# Fitting a minibinder to a response regulator

A protein surface that mixes greasy side chains, acidic groups and exposed backbone poses an awkward chemical problem. A binder has to cover the nonpolar parts closely while compensating the polar atoms for any water it displaces. Here that surface belonged to a response regulator from Hyphomicrobiales, possibly a single domain of it, and the binder was a 94-residue miniprotein.

Target sequence: MPPVTVLVVEDEPLLRMAAIDMVESAGFTAVEAADATQAVEILQSRMDICIVFTDIDMPRGIDGLRLAALIRDRWPPIHVIIT

Starting binder: QSLVLDDEEYEFYIEKMEEFVEALKEEDEEALEELLEEVEEESEEEFKGNPLAAKLFYLYMKFLIIKYKATKNIEAVVSAFENTAKFLRKQNEQ

Predicted complex (target, then binder):
């Protein structure tokens, strides 16, 4: 039973699907978001997110670096990995 | 357990980042395969007491290979490694 939930934030659908497959193959639970807005909504509604993988260059909303800083400020136990 | 990198883990991370970026720039598929195998075999020991960090590092490298092949943007790969290091580095002295 995987104890770790990973949120994948990636705007390109095929890359997002590949990332989800890789996360799940590694034995983690994967949750997906297409942009920073969806990511924030998920983080506000779920208490089990441990890790966030986020794309730097996202076309809508805030970029990945700003999202990472926001997560560090608002959800400090969560670790952010930039892809 | 935390993903915060201590000094030894950070040195390992940086060493592999540099090797990885070089292999990508040279488009050296054999070097990439060897590096992934090395990381898979060594990362759990190098991230002693934190098997989550080891699995995530291996996963991260595979992820960046896919992103690089799709975008051919080496600067994005370097920026990703550097910024991730900032978010994972120990902050005990701040």
């Amino acid at each position: 039973m995987p104890p770790v939930t990973v949120l994948v934030v990636e705007d390109e659908p095929l890359l997002r699907m590949a990332a989800i497959d890789m996360v799940e193959s590694a034995g983690f639970t994967a949750v997906e978001a297409a942009d920073a807005t969806q990511a924030v909504e998920i983080l506000q509604s779920r208490m089990d997110i441990c890790i966030v993988f986020t794309d730097i260059d996202m076309p809508r909303g805030i970029d990945g670096l700003r999202l990472a800083a926001l997560i560090r400020d608002r959800w400090p136990p969560i670790h952010v990995i930039i892809t | 357990q935390s993903l915060v990198l201590d000094d030894e883990e950070y040195e390992f991370y940086i060493e592999k980042m540099e090797e990885f970026v070089e292999a990508l720039k040279e488009e050296d598929e054999e070097a990439l395969e060897e590096l992934l195998e090395e990381v898979e075999e060594e990362s759990e020991e190098e991230f002693k007491g934190n098997p989550l960090a080891a699995k995530l590092f291996y996963l991260y490298m595979k992820f960046l290979i896919i992103k690089y092949k799709a975008t051919k943007n080496i600067e994005a790969v370097v920026s990703a490694f550097e910024n991730t290091a900032k978010f994972l580095r120990k902050q005990n002295e701040q």

All structures and binding effects came from computed predictions of the complex, not from measurements.

In the starting model, the binder's third helix laid Leu56, Leu59, Tyr60 and Phe63 across a nonpolar patch that included target Met22, Phe28, Phe53 and Ile81. Binder Lys67 paired with target Glu10 and Asp55, while the fourth helix ran past target Ile82. A script chose the substitutions, always applying them to the best design so far.

## p.Ser2Gly and p.Tyr60Phe

With p.Ser2Gly and p.Tyr60Phe included, the binder was predicted to track the starting design closely, and neither was kept. Removing the hydroxyl at binder position 60 cost a hydrogen bond to the backbone of target Ile82. The ring also left target Phe53 but stayed against Ile81 and Thr83, while binder Gly2, in the opening loop, only grazed target His79. The hydrogen bond appeared dispensable in this setting.

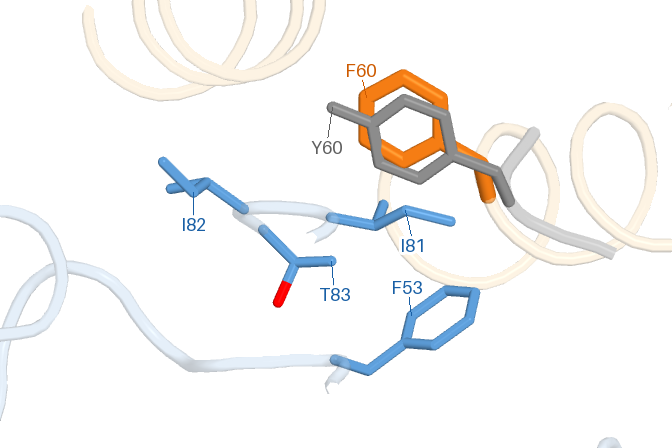
The p.Tyr60Phe site, with the old side chain gray, the new one orange, and target Phe53, Ile81, Ile82 and Thr83 blue. Only one of the repeated predictions is pictured each time, with dashes for its possible hydrogen bonds; the text counts only contacts that most of the models share.

## p.Ala80Ile

When p.Ala80Ile was applied, predicted binding weakened. Binder Ala80, on the fourth helix, had rested its methyl group against target Ile82 and Thr83. The variant could not be placed reliably on the target, so crowding by the larger, branched isoleucine was a plausible but unconfirmed cause.

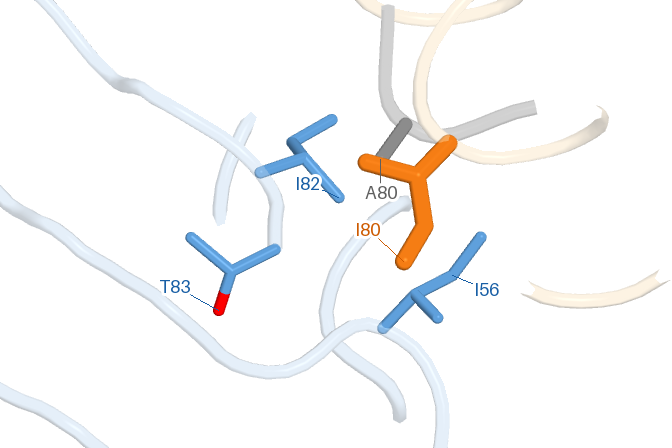
The p.Ala80Ile site beside target Ile56, Ile82 and Thr83.

## p.Lys67Ala, p.Ala70Val and p.Ala80Met

Following p.Lys67Ala, p.Ala70Val and p.Ala80Met, the binder was expected to bind far more weakly, and its position became uncertain. Alanine could not reproduce the lysine's salt bridges to target Glu10 and Asp55. Valine added bulk near target Leu15, and methionine enlarged position 80. Any of these could have contributed.

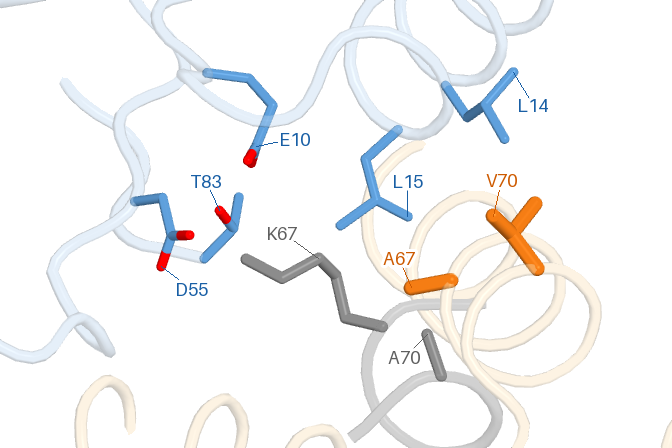
The p.Lys67Ala and p.Ala70Val sites with target Glu10, Leu15 and Asp55.

## p.Leu64Gly and p.Ala80Val

Once p.Leu64Gly and p.Ala80Val were made, modelled recognition of the target deteriorated sharply, leaving no trustworthy arrangement to inspect. Binder Leu64 had only brushed target Thr83, but flexible glycine tends to destabilize helices. Valine, meanwhile, put a branched side chain where alanine had fitted against the target's strand.

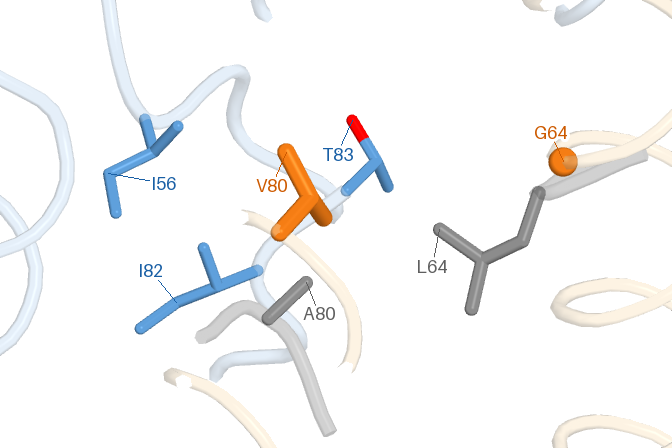
The p.Ala80Val and p.Leu64Gly sites with target Ile56, Ile82 and Thr83.

## p.Leu59Ile, p.Tyr60Ser and p.Leu64Arg

When it came to p.Leu59Ile, p.Tyr60Ser and p.Leu64Arg, predicted binding stayed about where it was, so the starting design remained. Binder Ile59 traded target Met22 for Ala26, and Ser60 retained only target Phe53. Binder Arg64, however, took over hydrogen bonding to the backbone of target Ile82, perhaps compensating from one helical turn away.

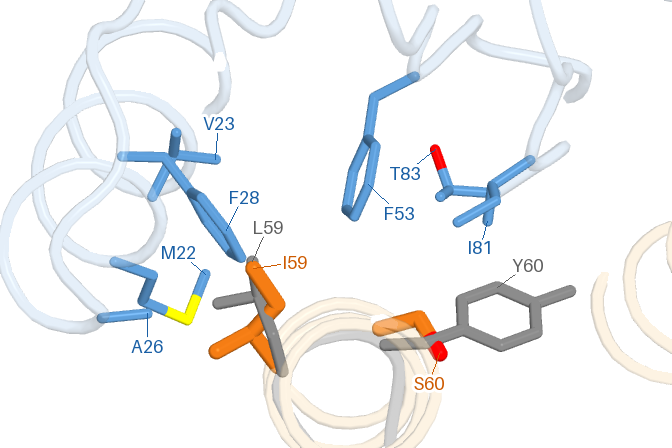
The p.Leu59Ile and p.Tyr60Ser sites among target Met22, Ala26, Phe28, Phe53 and Ile81.

## p.Phe63Trp and p.Leu88Ala

Predicted affinity for p.Phe63Trp with p.Leu88Ala was essentially unaltered, and the pair was dropped. The larger ring at binder position 63 reached target Leu15 and Ala18 but gave up Phe53, possibly an even exchange. Shortening binder Leu88 removed a marginal contact with target His79.

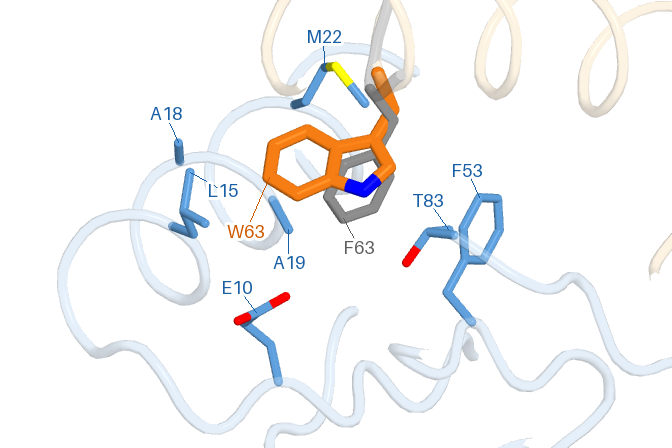
The p.Phe63Trp site with target Leu15, Ala18, Ala19, Met22 and Phe53.

## p.Ala76Lys

As long as p.Ala76Lys was included, the binder was predicted to outbind the starting design. Binder Ala76, on the fourth helix, had made no lasting contact, whereas the long, positively charged lysine formed a salt bridge with target Asp57. That pairing with an acidic loop probably explained the gain, despite some lost packing against target Ile51 and Phe53. This became the best design so far.

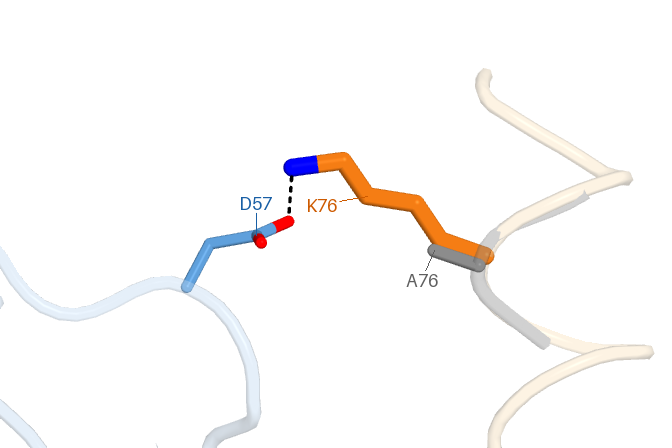
The p.Ala76Lys site and target Asp57.

## p.Ile66His and p.Phe87Met

When p.Ile66His and p.Phe87Met were applied, computed binding strengthened, and both were carried forward. Binder His66 kept the isoleucine's contact with target Met22 and added Ala18. Binder Met87 touched target Ala68 alone, where phenylalanine had also covered Ala69 and Arg72. Elsewhere, binder Leu59 regained target Phe53 and Lys67 lost target Glu10. Broader coverage by histidine or an easier fit for flexible methionine might have helped, but neither was tested alone.

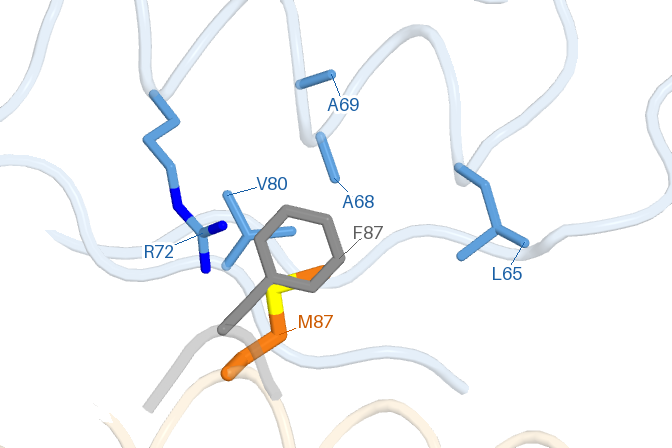
The p.Phe87Met site with target Leu65, Ala68, Ala69 and Arg72.

## p.Leu52Val and p.Tyr60Trp

Following p.Leu52Val and p.Tyr60Trp, the binder was predicted to bind much more weakly than the best design so far. Binder Val52 lost target Phe28 and picked up Pro2. Binder Trp60 preserved the backbone hydrogen bond to target Ile82 but no longer packed against that residue, and the salt bridge from Lys76 to target Asp57 disappeared. The bulky indole may have shifted the fit.

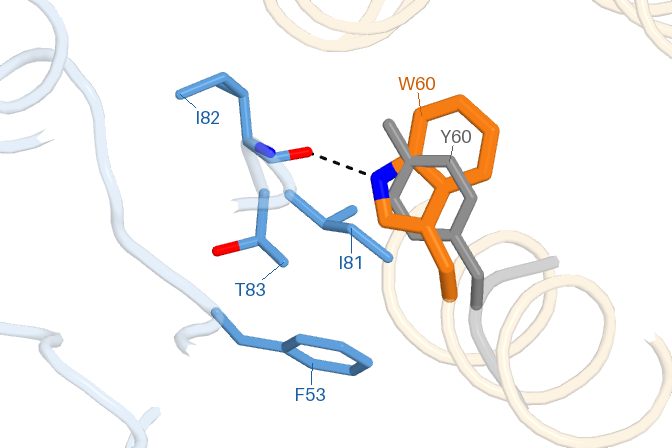
The p.Tyr60Trp site with target Phe53, Ile81, Ile82 and Thr83.

## p.Gln91Glu

With p.Gln91Glu made, predicted recognition continued largely unaltered, and the substitution was not retained. Neither side chain at this fourth-helix position engaged the target consistently, so the new charge had no obvious partner. Binder Lys67 recovered its salt bridge to target Glu10 without evident benefit.

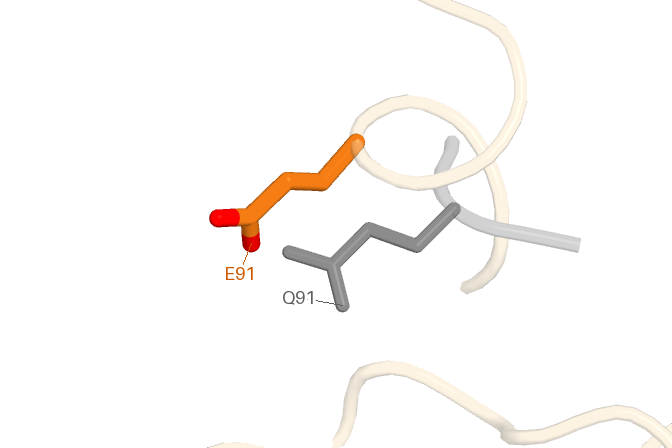
The p.Gln91Glu site, with the old binder laid onto the new pose and no target residue close enough to draw.

## p.Leu59Trp and p.Leu64Ile

As for p.Leu59Trp and p.Leu64Ile, modelled binding got far worse. Binder Leu59 had nestled among target Met22, Val23, Phe28 and Phe53. Tryptophan kept only Met22 of these and lay against target Ser25 and Ala26, suggesting that it was too large for the hydrophobic recess. Binder Ile64 made closer contact with target Thr83, which did not rescue the design.

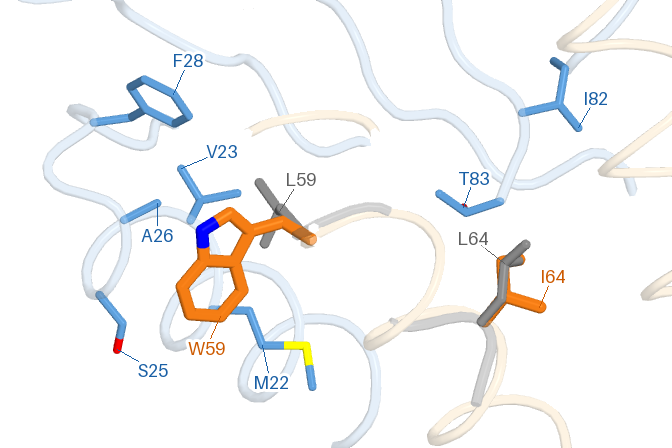
The p.Leu59Trp and p.Leu64Ile sites with target Met22, Ser25, Ala26, Phe28 and Thr83.

## p.Thr84Asp

Predicted affinity for p.Thr84Asp was compromised. Like threonine, the aspartate on the fourth helix touched target Ile81 and hydrogen bonded to the backbone of Ile82. However, binder Tyr60 lost its own hold on target Ile82, and Lys76 parted from target Asp57. Those losses, or the cost of stripping water from a carboxylate, may have outweighed contacts gained elsewhere.

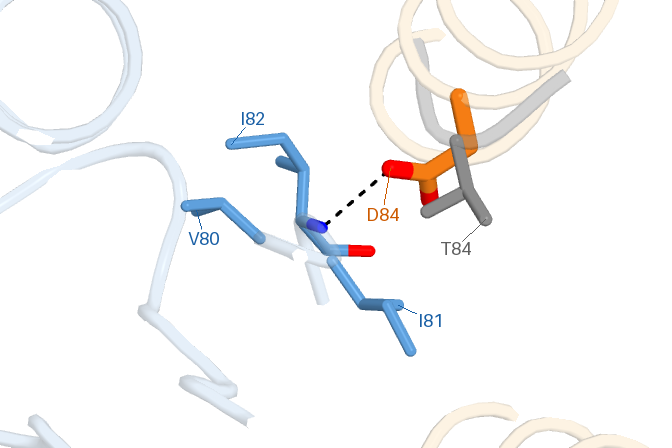
The p.Thr84Asp site beside target Val80, Ile81 and Ile82.

## p.Leu5Asp, p.Phe63Ile and p.Asn83Tyr

With p.Leu5Asp, p.Phe63Ile and p.Asn83Tyr included, the binder was expected to underperform the best design so far. Binder Ile63 exchanged target Ala19 for Phe53, Tyr83 added a hydrogen bond to target Arg72, and loop position 5 stayed clear of the interface. Binder Thr84 lost its bond to the backbone of target Ile82. These mixed changes did not clearly explain the decline.

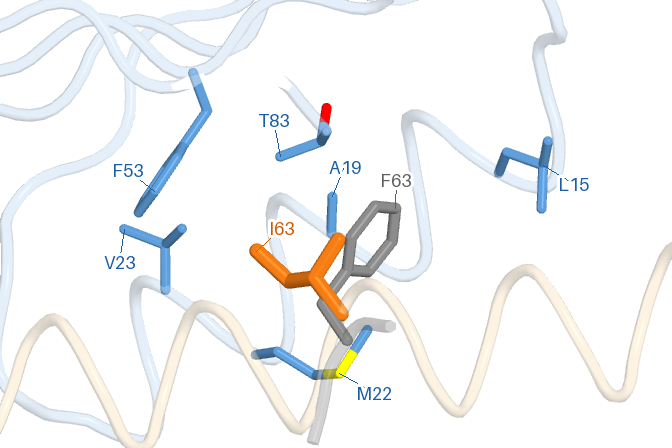
The p.Phe63Ile site with target Ala19, Met22, Phe53 and Thr83.

## p.Leu3Tyr and p.Lys67Leu

When p.Leu3Tyr and p.Lys67Leu were applied, predicted binding weakened greatly, and no dependable complex emerged. Binder Leu3 had made a backbone hydrogen bond with target His79, while Lys67 had bonded to target Asp55 and the backbone of Thr83. A leucine side chain could supply neither of the lysine's polar interactions, though the larger loop residue might also have interfered.

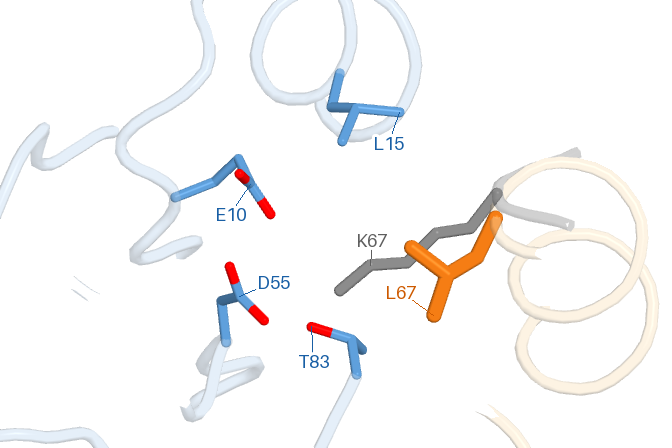
The p.Lys67Leu variant laid onto the earlier design's pose, with target Glu10, Leu15, Asp55 and Thr83.

## p.Lys62Gln, p.Phe63Ile and p.Thr84Asp

Following p.Lys62Gln, p.Phe63Ile and p.Thr84Asp, the binder was predicted to bind more strongly, and all three were kept. Binder Ile63 and Tyr60 both gained target Phe53, and Lys67 regained target Glu10, although Lys76 lost its salt bridge to target Asp57. Binder Asp84 bonded to the backbone of target Ile82, this time without displacing Tyr60.

Two of these substitutions had appeared in poorer designs, and binder Gln62, like the lysine before it, merely skimmed target Met22. The benefit therefore seemed to depend on context and could not be assigned to one residue.

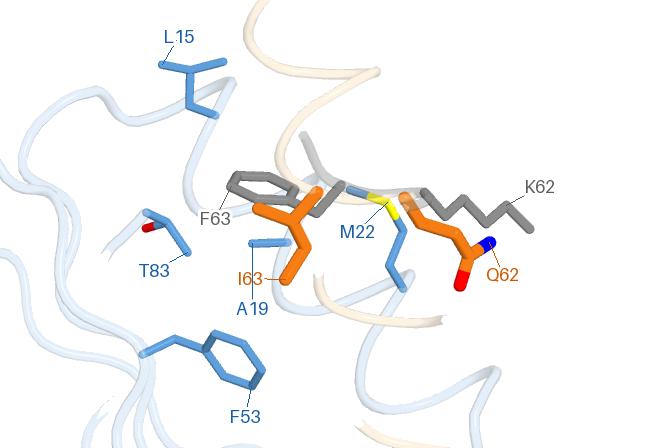
The p.Phe63Ile and p.Lys62Gln sites with target Ala19, Met22, Phe53 and Thr83.

## p.Tyr60Trp and p.Ala80Asn

Once p.Tyr60Trp and p.Ala80Asn were made, computed recognition deteriorated severely. Binder Trp60 kept its hydrogen bond but packed only against target Ile81, abandoning Phe53 and Thr83. Binder Asn80 gained target Ile56 and a bond to the backbone of Thr83, while Lys76 lost target Ile56. An extra hydrogen bond apparently could not make up for enlarging two residues facing the same strand.

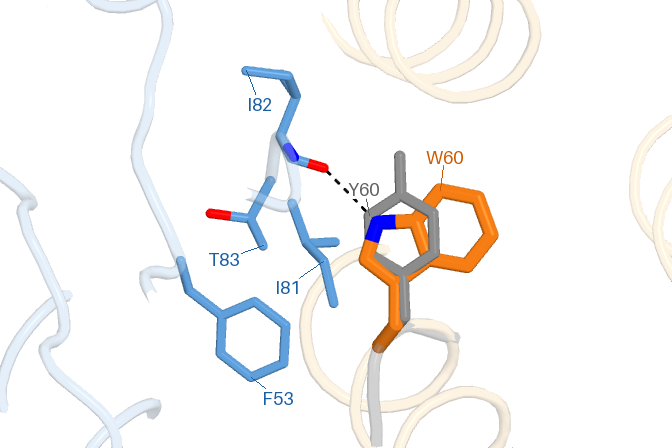
The p.Tyr60Trp site alongside target Phe53, Ile81, Ile82 and Thr83.

## p.Tyr60Gln and p.Gln62Leu

When it came to p.Tyr60Gln and p.Gln62Leu, predicted binding got much worse. Binder Gln60 still bonded to the backbone of target Ile82, but its packing shrank to Ile81. Binder Leu62 remained peripheral, and Lys76 lost a salt bridge it had by then formed with target Asp55. A polar amide may have been costly here, although the earlier serine design argued against blaming ring loss alone.

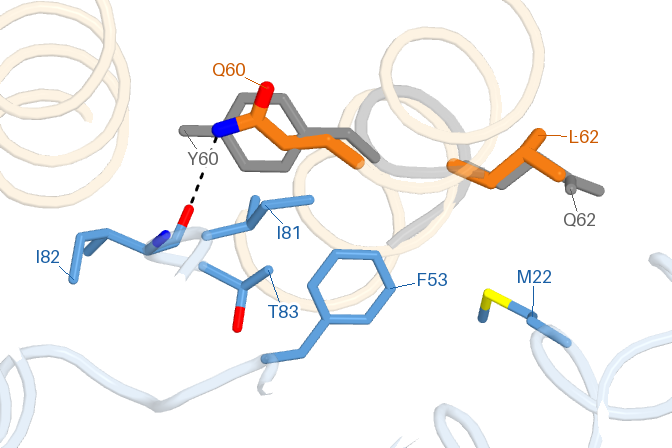
The p.Tyr60Gln and p.Gln62Leu sites with target Met22, Phe53, Ile81 and Ile82.

## p.Phe20Leu, p.Leu52Ile and p.Tyr60Leu

Expected affinity for p.Phe20Leu, p.Leu52Ile and p.Tyr60Leu was roughly unaltered, and none was adopted. Binder position 20, on the first helix, lay outside the interface, and Ile52 only brushed target Val4 and Phe28. Binder Leu60 retained just target Ile81, while Lys76 switched from target Asp55 to Asp57. Leucine's greasiness may have suited this spot better than glutamine's amide, even without a hydrogen bond.

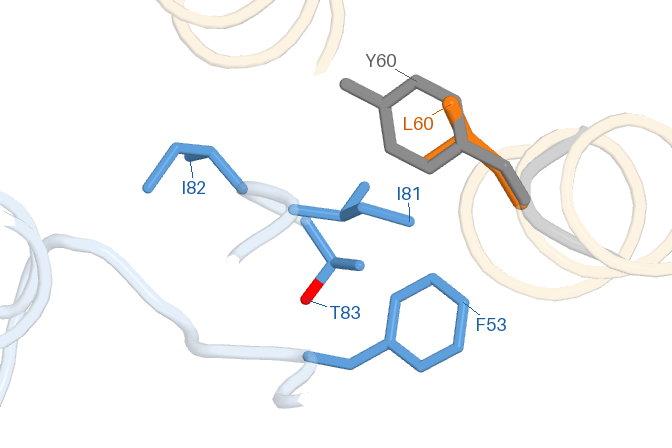
The p.Tyr60Leu site with target Phe53, Ile81, Ile82 and Thr83.

## p.Ile63Ser, p.Ser79Val and p.Gln91Glu

With p.Ile63Ser, p.Ser79Val and p.Gln91Glu included, the binder was predicted to fall far behind the best design so far. Binder Ser63 lost target Phe53 and scarcely reached Met22 and Thr83, while Tyr60 let go of target Ile82. Binder Val79 settled against target Ile56, and Glu91 had been neutral alone. An underfilled hydrophobic patch at position 63 seemed the likeliest cause.

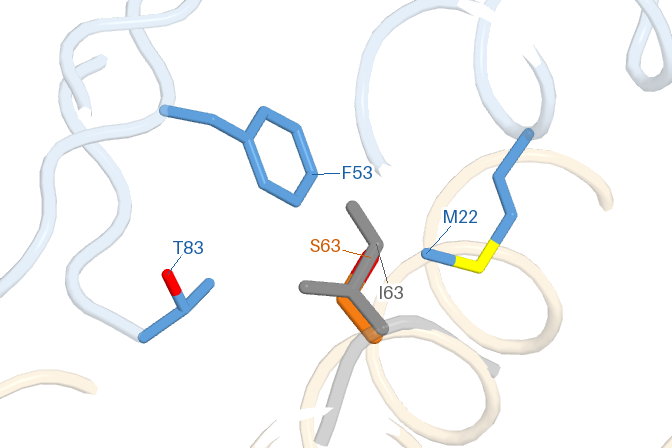
The p.Ile63Ser site with target Met22, Phe53 and Thr83.

## The resulting binder

The best design overall combined p.Lys62Gln, p.Phe63Ile, p.Ile66His, p.Ala76Lys, p.Thr84Asp and p.Phe87Met. It was predicted to bind far better than the start, with a confidently modelled interface.

Final sequence: QSLVLDDEEYEFYIEKMEEFVEALKEEDEEALEELLEEVEEESEEEFKGNPLAAKLFYLYMQILIHKYKATKNIEKVVSAFENDAKMLRKQNEQ

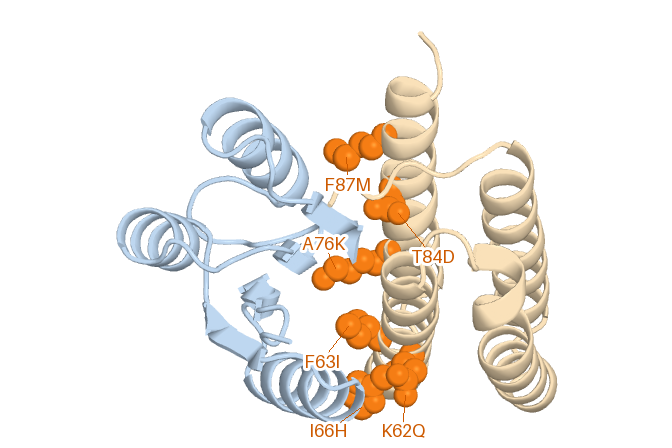
The whole final complex, with the target pale blue, the binder pale orange and side chains differing from the start as orange spheres.

## What the predictions favored

The predictions favored a nonpolar face on the binder's third helix, where Leu56, Leu59, Tyr60 and Ile63 covered target Met22, Phe28, Phe53 and Ile81. Position 59 suited a medium aliphatic side chain, and position 63 accepted several sizeable hydrophobic ones. Tyrosine was never bettered at 60, although designs with phenylalanine, leucine, or serine alongside Arg64 held level.

Around that core, they favored lysines at binder positions 67 and 76, facing the target's acidic Glu10, Asp55 and Asp57. Against the target's Ile82 strand, they favored a small alanine at 80, with a hydrogen-bonding residue at 84. Binder His66 and Met87 were supported only as a pair, and Gln62, Ile63 and Asp84 only as a trio.

The changes to avoid, mostly inferred from combined substitutions, were enlarging Ala80, removing the charge at 67, and placing tryptophan at 59 or 60, glutamine at 60 or serine at 63.